# Mutations at the interface between a nanobody and a Vibrio vulnificus phosphatase

The target is a phosphatase from Vibrio vulnificus, possibly a single domain of the full protein. Its binding site spans strands, helices and loops, mixing charged side chains with small hydrophobic patches. All structures and outcomes here come from a predictive model, and none has been measured experimentally.

Target sequence: MNILFVCSRNKLRSPTGEAVFANSSDMEVRSAGISNDAQVPVSVEDVEWADVIFVMEQSQKSKLIKKFRGQINRQRIICLGIPDIYKYMDPELVEIFKRKVPQYL

Starting nanobody sequence: QVQLQESGGGLVQPGGSLRLSCAASGFTSSIGYMRWYRQAPGEEREFVAFIFVDRPIINYADSVKGRFTISRDNGKNTLYLQMNSLKPEDTAVYFCVARIKYGGTSWGQGTQVTVSS

A model of the two together, with the target as the first chain:
């Protein structure tokens, strides 16, 4: 199962999601940002590769769908509702990912 | 395109040390972050360590914390994994992986590490 974590800049939330699930034996994980100035911007290749795309906020879901309309068909795109208030690997953020992500797999 | 070549693997006794290298070539400015994975025979691939190219953000698997250190050189074309206090369970093929901006990932061919008395 190919999982893409998406936030805005790919600096805090989406890299934490990737790190939390990096050791999962049945998953391949990536992270990216929807903004053009992200550390790793979401690409067409990422969208085509993914089975499930987790976004942090509803606005990111809307931007992703608008930007990649021609490549989205089979992917499930799920908003986790995680606000931009956490540092990378914040223990509270880690626990949120561990609780929410498995509910959709 | 980015090409990766690992080196520095070998046979070492328990408690020993090795330093793995991953030389990157091609469009290395397109690399967003880099990782080490490992795979033992008959097992799934396991995350080992992670480093951002542009930020001092590093993460390790729990099984290697305190023993392994990921780093990059000043030219940012070579990724390193310093492995200390090696155990038999560290025996695996170690892969260097680069996350490509506006792309997917690029993988090295792997380097064998064997920890045995």
């Amino acid at each position: 199962m190919n999982i893409l974590f998406v936030c805005s800049r790919n600096k805090l939330r989406s890299p934490t999601g990737e790190a939390v699930f990096a050791n999962s034996s049945d998953m391949e994980v990536r992270s990216a940002g929807i903004s053009n100035d992200a550390q790793v911007p979401v690409s067409v290749e990422d969208v085509e590769w993914a089975d499930v795309i987790f976004v942090m906020e509803q606005s990111q879901k809307s931007k992703l769908i608008k930007k990649f309309r021609g490549q989205i068909n089979r992917q499930r795109i799920i908003c986790l509702g995680i606000p931009d208030i956490y540092k990378y690997m914040d223990p509270e953020l880690v626990e949120i990912f561990k609780r929410k992500v498995p509910q959709y797999l | 395109q980015v090409q990766l070549q690992e080196s520095g693997g070998g046979l070492v006794q328990p408690g020993g040390s090795l330093r793995l290298s991953c030389a990157a070539s091609g469009f290395t400015s397109s690399i967003g972050y880099m990782r080490w994975y490992r795979q033992a025979p008959g097992e799934e691939r396991e995350f080992v360590a992670f480093i951002f190219v542009d930020r001092p953000i590093i993460n390790y698997a729990d099984s290697v914390k305190g023993r392994f250190t990921i780093s990059r050189d000043n030219g940012k074309n070579t990724l390193y994994l310093q492995m200390n206090s090696l155990k038999p369970e560290d025996t695996a093929v170690y892969f260097c992986v680069a996350r490509i901006k506006y792309g997917g990932t690029s993988w090295g061919q792997g380097t064998q590490v064997t920890v045995s008395s």

Residues are numbered sequentially along each chain, without an antibody numbering scheme. Each mutant is compared with the parent sequence, meaning the best design up to that point.

## The CDR3 and CDR2 contact surfaces

R99Y, in CDR3, makes predicted affinity fall sharply. The binder's Arg99 forms a salt bridge with target Asp46 and lies against Val40, although the like charge of target Arg30 is nearby. With tyrosine, the model cannot place the nanobody reliably, suggesting that the salt bridge matters more than the repulsion.

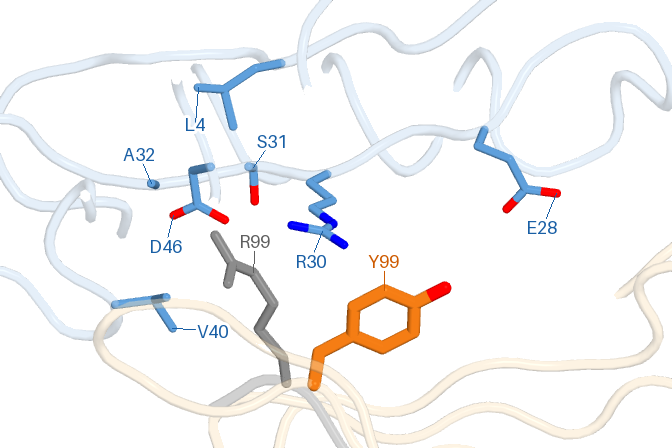
R99Y near target Arg30, Val40 and Asp46, with the old side chain in gray, the new one in orange and target residues in blue. The close-ups each come from a single predicted structure, whose polar contacts are dashed; the text goes by what most predictions agree on, which may be fewer bonds.

The CDR2 mutant I58T comes out ahead in the prediction and becomes the parent sequence. Ile58 has no consistent contact, and threonine only grazes target Tyr88. Elsewhere, binder Phe52 gains contact with target Lys11 and binder Asn59 with Tyr88, while binder Phe47 stops packing against target Asn23. The benefit may come from a repositioned loop.

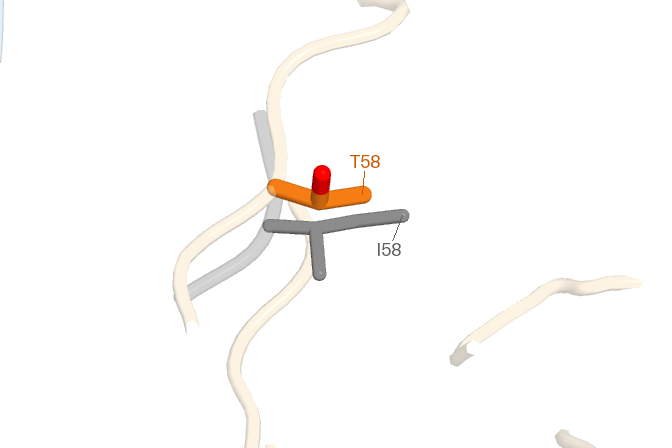
I58T, with no target residue near enough to be drawn.

With N59F, the modelled interface deteriorates. The binder's Asn59 rests against target Tyr88 and Met89, and phenylalanine keeps both while reaching Ala19. The extra hydrophobic contact does not help, perhaps because the ring is too bulky here.

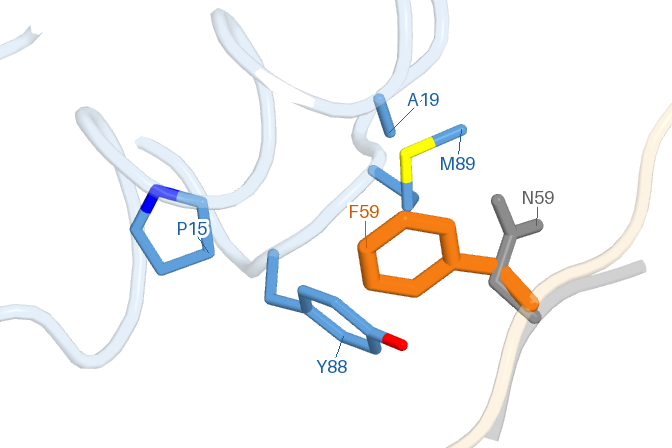
N59F beside target Ala19, Tyr88 and Met89.

I100L, in CDR3, is much less likely to bind, by the model. Both isomers merely brush target Val40, and binder Glu44 even gains a hydrogen bond to target Ser25. The contacts do not explain the loss, though isoleucine's branching close to the backbone may help shape the loop.

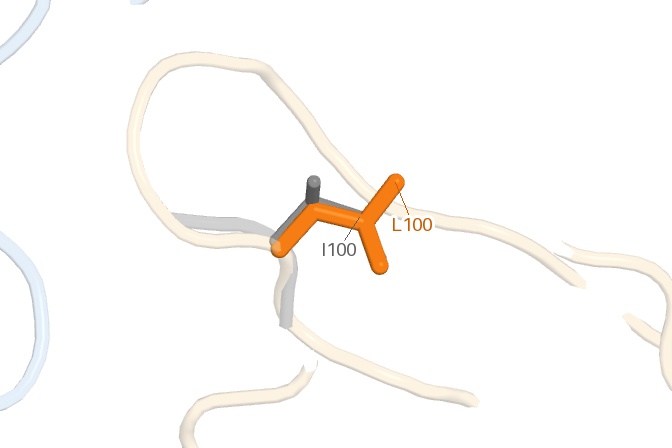
I100L, with no target residue within drawing range.

Predicted affinity decreases steeply with N59M. Methionine touches target Ala19 and Met89 but gives up asparagine's contact with Tyr88. Binder Phe52 also loses target Lys11, while the Gly103 backbone gains a hydrogen bond to target Ser43. Taken with N59F, this suggests that larger hydrophobic side chains suit position 59 poorly.

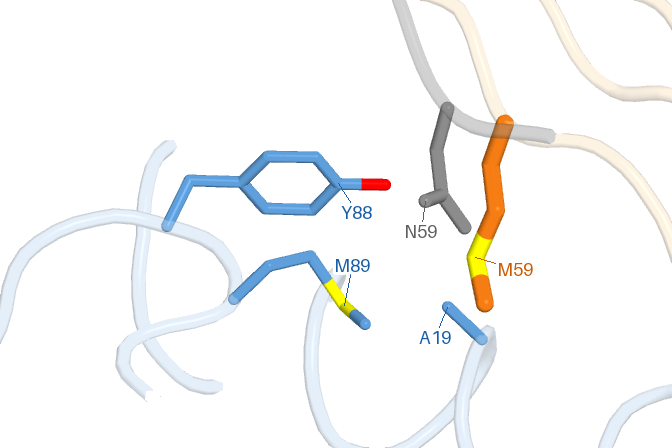
N59M with target Ala19, Tyr88 and Met89.

The CDR3 mutant Y102R comes out behind in the prediction. Like tyrosine, arginine lies against target Pro41, and it adds a hydrogen bond to the Asn36 backbone. However, it brings positive charge near target Lys67 and removes an aromatic ring, a good partner for proline. Either effect could account for the decline.

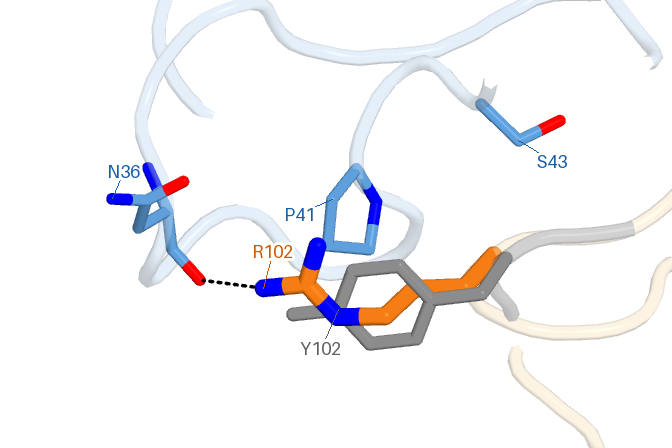
Y102R near target Asn36, Pro41 and Ser43.

## Around target Glu18, Gln39 and Val40

Y33W, in CDR1, causes a large fall in predicted affinity. The binder's Tyr33 hydrogen-bonds to target Glu18 and to both the side chain and backbone of Ser31, while its ring sits against Glu18 and Val40. Tryptophan is larger and lacks the hydroxyl, which may be why no dependable binding orientation emerges.

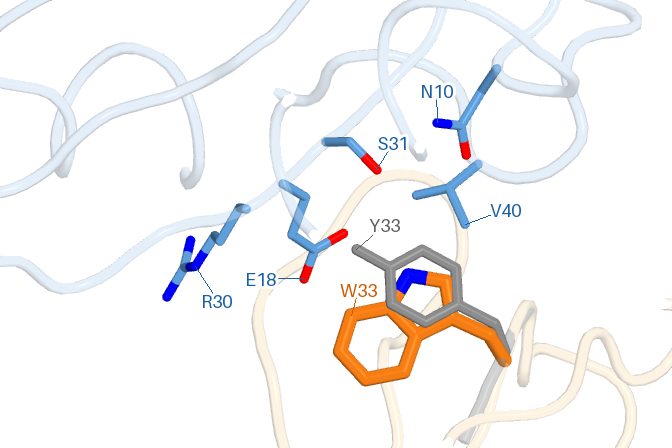
Y33W overlaid on the parent pose, with target Glu18, Ser31 and Val40.

F52Y, in CDR2, is less likely to bind, by the model. Phenylalanine packs against target Lys11, Pro15 and Gln39. Tyrosine adds hydrogen bonds to the backbone of Asn10 and Lys11 but loses Pro15. Binder Tyr33 also loses its bond to the target Ser31 backbone, and the Phe47 backbone its bond to target Asn23. Accommodating the hydroxyl seems to disturb the wider fit.

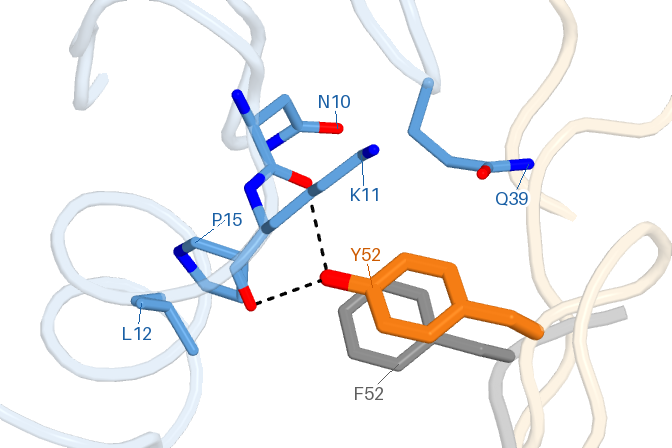
F52Y among target Asn10, Lys11, Pro15 and Gln39.

With R99E, the modelled interface deteriorates severely, leaving no reliable pose. In this parent, binder Arg99 pairs with target Asp46, hydrogen-bonds to the Ser31 backbone and lies along Arg30 and Val40. Glutamate might complement Arg30, but it cannot donate that hydrogen bond and would probably repel Asp46.

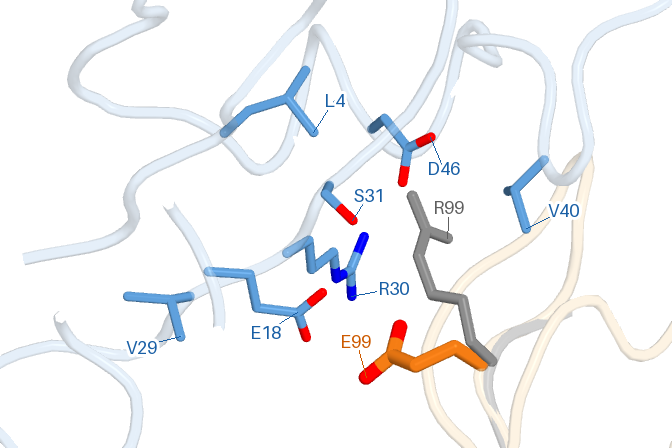
R99E superimposed on the parent pose, near target Arg30, Ser31, Val40 and Asp46.

Predicted affinity decreases with K101Q in CDR3. Glutamine retains lysine's contact with target Pro41, adds packing against Val40 and hydrogen-bonds to the Gln39 backbone. These additions leave the result unexplained.

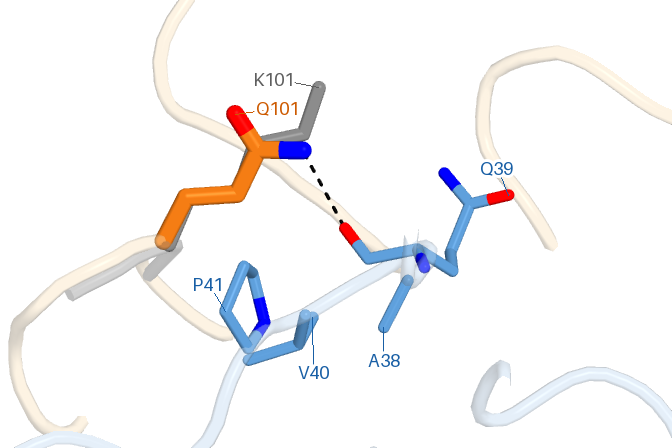
K101Q alongside target Gln39, Val40 and Pro41.

G32E, in CDR1, comes out far behind in the prediction. The backbone of binder Gly32 hydrogen-bonds to target Gln39, whereas the glutamate mutant cannot be positioned with confidence. So close an approach may leave little room for a side chain.

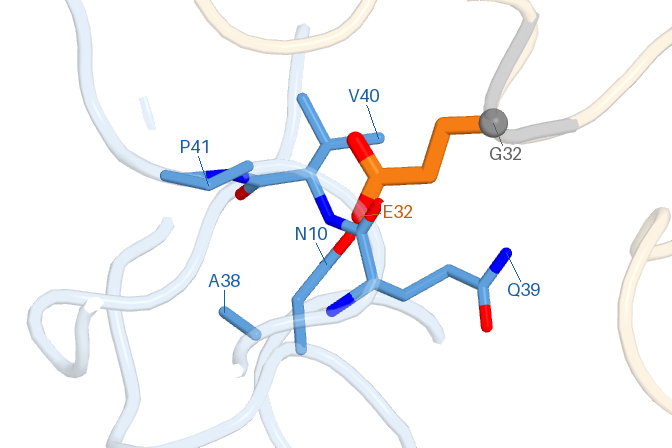
G32E overlaid on the parent pose, with target Asn10, Gln39 and Val40.

Y33K is far less likely to bind, by the model, and has no trustworthy pose. Lysine could in principle pair with target Glu18, but it offers neither tyrosine's flat ring against Val40 nor its hydroxyl for Ser31. Charge alone appears to be an inadequate substitute.

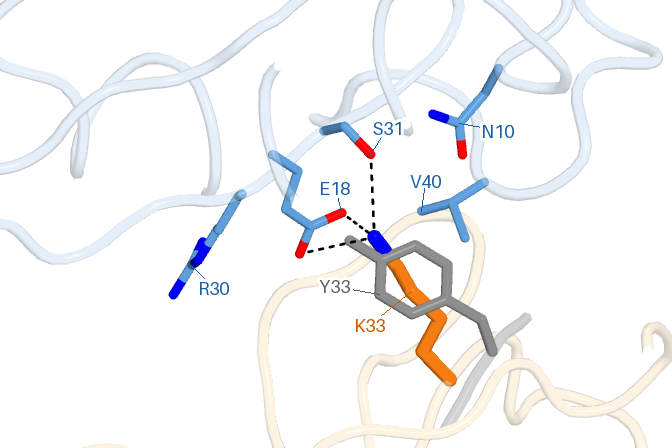
Y33K near target Glu18, Ser31 and Val40.

With R99G, predicted affinity falls steeply and the placement again becomes uncertain. Glycine removes the side chain that reaches target Asp46, Ser31, Arg30 and Val40. Since it adds neither bulk nor opposing charge, the common problem with tyrosine, glutamate and glycine is probably the loss of arginine's own interactions.

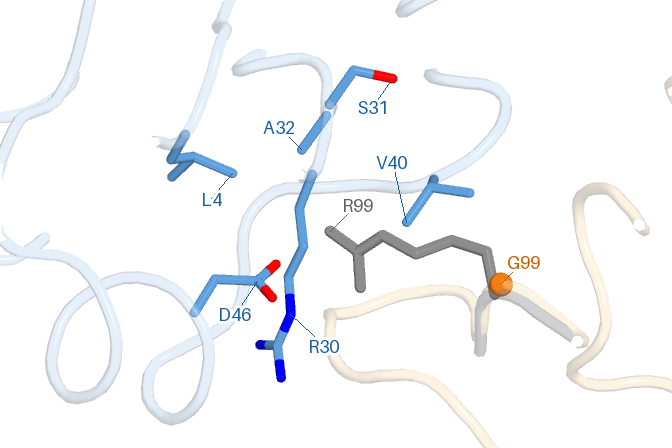
R99G superimposed on the parent pose, with target Arg30, Ser31, Val40 and Asp46.

## The CDR2 edge at target Tyr88

Predicted affinity rises with I57T, which joins I58T in the parent sequence. Threonine packs against target Tyr88, as isoleucine does. The binder's Gly103 backbone gains a hydrogen bond to target Ser43, while Phe52 loses contact with target Lys11. A smaller, more polar residue may suit this edge, although the contacts give no clear cause.

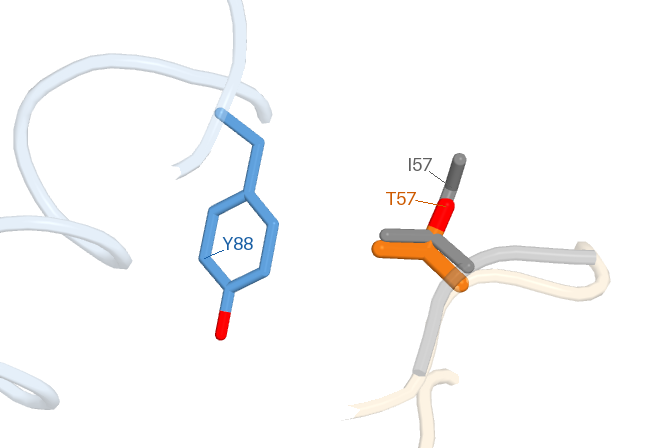
I57T beside target Tyr88.

The modelled interface deteriorates with T57L. Leucine still meets target Tyr88, and binder Arg55 is no longer close to the like charge of target Lys11, which should if anything help. With both isoleucine and leucine behind threonine, hydrophobic bulk seems to offer no advantage here.

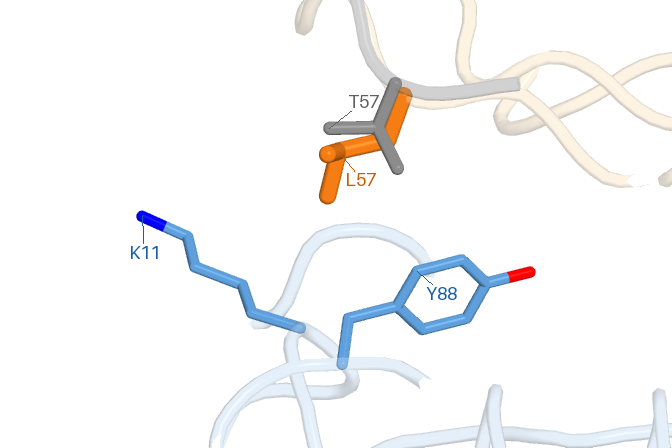
T57L with target Lys11 and Tyr88.

## CDR3 and CDR1 near target Arg30

G104E makes predicted affinity decrease sharply. The backbone of binder Gly104 hydrogen-bonds to target Glu45, and the mutant yields no convincing pose. Glutamate would add negative charge near target Glu45 and Asp46, and may also restrict a loop conformation that glycine permits.

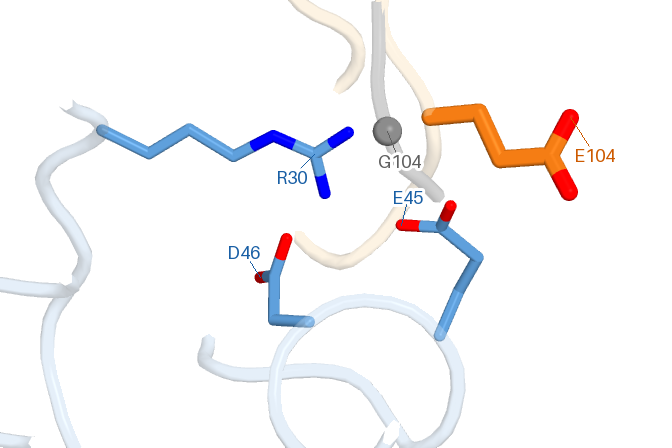
G104E overlaid on the parent pose, near target Arg30, Glu45 and Asp46.

T105E is more likely to bind, by the model, and is carried forward. Threonine makes only marginal contact with target Arg30, whereas glutamate packs against it and forms a salt bridge. Binder Tyr33 also gains a hydrogen bond to target Ser31, framework Glu44 gains one to the target Asp26 backbone, and Phe52 recovers target Lys11. The new charge pair is the likeliest cause, and may offset the repulsion between Arg30 and binder Arg99.

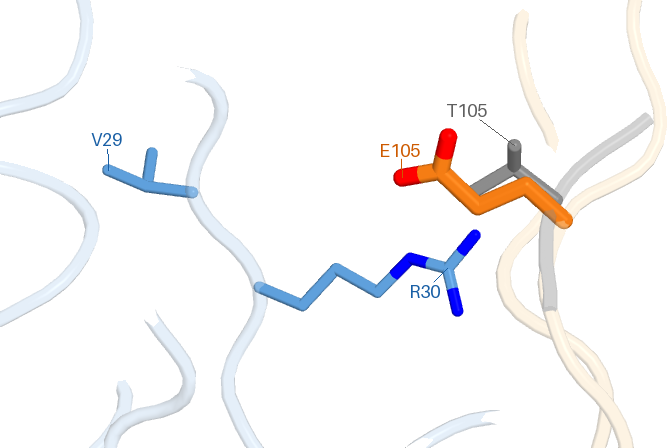
T105E next to target Val29 and Arg30.

Y33W, repeated in the parent that now includes I57T and T105E, comes out far behind in the prediction. This time a pose is obtained, with tryptophan against target Asn10, Ser31, Gln39 and Val40 but without tyrosine's hydrogen bonds to Glu18 and Ser31. Binder Arg35 and Tyr102 lose their bonds to the backbone of target Val29 and Asn36, respectively, and Glu105 stops packing against Arg30, although the Gly104 backbone gains a bond to target Glu45. Broader packing apparently cannot replace the polar network.

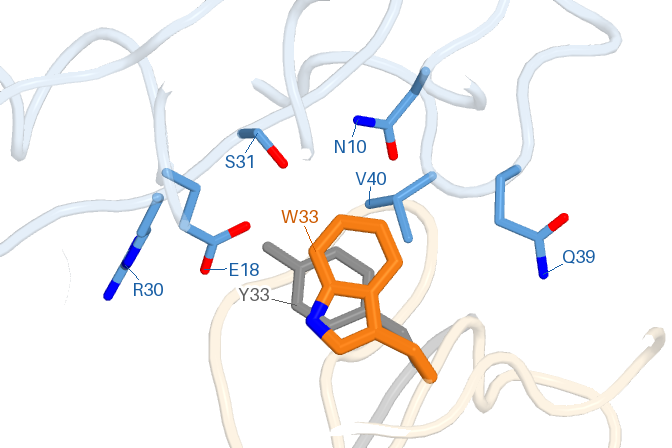
Y33W among target Asn10, Glu18, Ser31, Gln39 and Val40.

## What the predictions favor at this site

The best design combines I57T, I58T and T105E. Its interface is modelled with confidence, and its predicted affinity is far higher than that of the starting nanobody.

Final nanobody sequence: QVQLQESGGGLVQPGGSLRLSCAASGFTSSIGYMRWYRQAPGEEREFVAFIFVDRPTTNYADSVKGRFTISRDNGKNTLYLQMNSLKPEDTAVYFCVARIKYGGESWGQGTQVTVSS

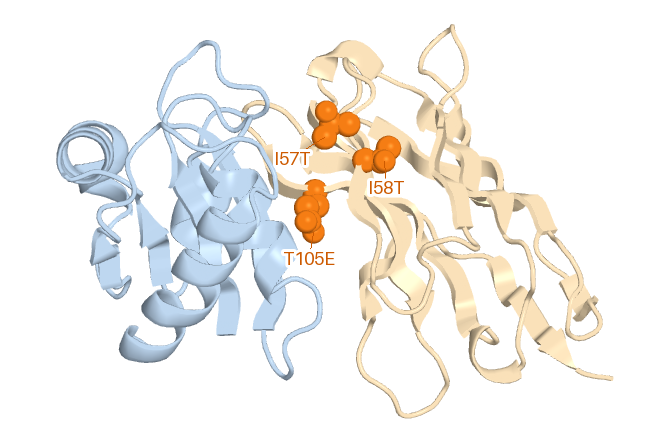
The final complex, with the target in pale blue, the nanobody in pale orange and the mutated side chains as orange spheres.

The predictions favor a binder anchored by Tyr33, whose ring and hydroxyl engage target Glu18, Ser31 and Val40, and by Arg99, which reaches target Asp46. An acidic residue at position 105 complements target Arg30. Binder Arg35 also pairs with target Glu18, although no mutant tests its importance.

Around this core, the model prefers Phe52 against target Pro15, and Lys101 and Tyr102 against target Pro41. It retains glycine at 32 and 104, where the backbone can approach the target, and isoleucine at 100. Near target Tyr88, it favors small polar residues: threonine at 57 and 58 and asparagine at 59.

The changes to avoid, according to these predictions, are replacing either anchor, putting glutamate in place of either glycine, adding hydrophobic bulk at 57 or 59, and placing positive charge near target Lys67. Extra contacts are an unreliable guide, since several mutants gain them while predicted affinity falls.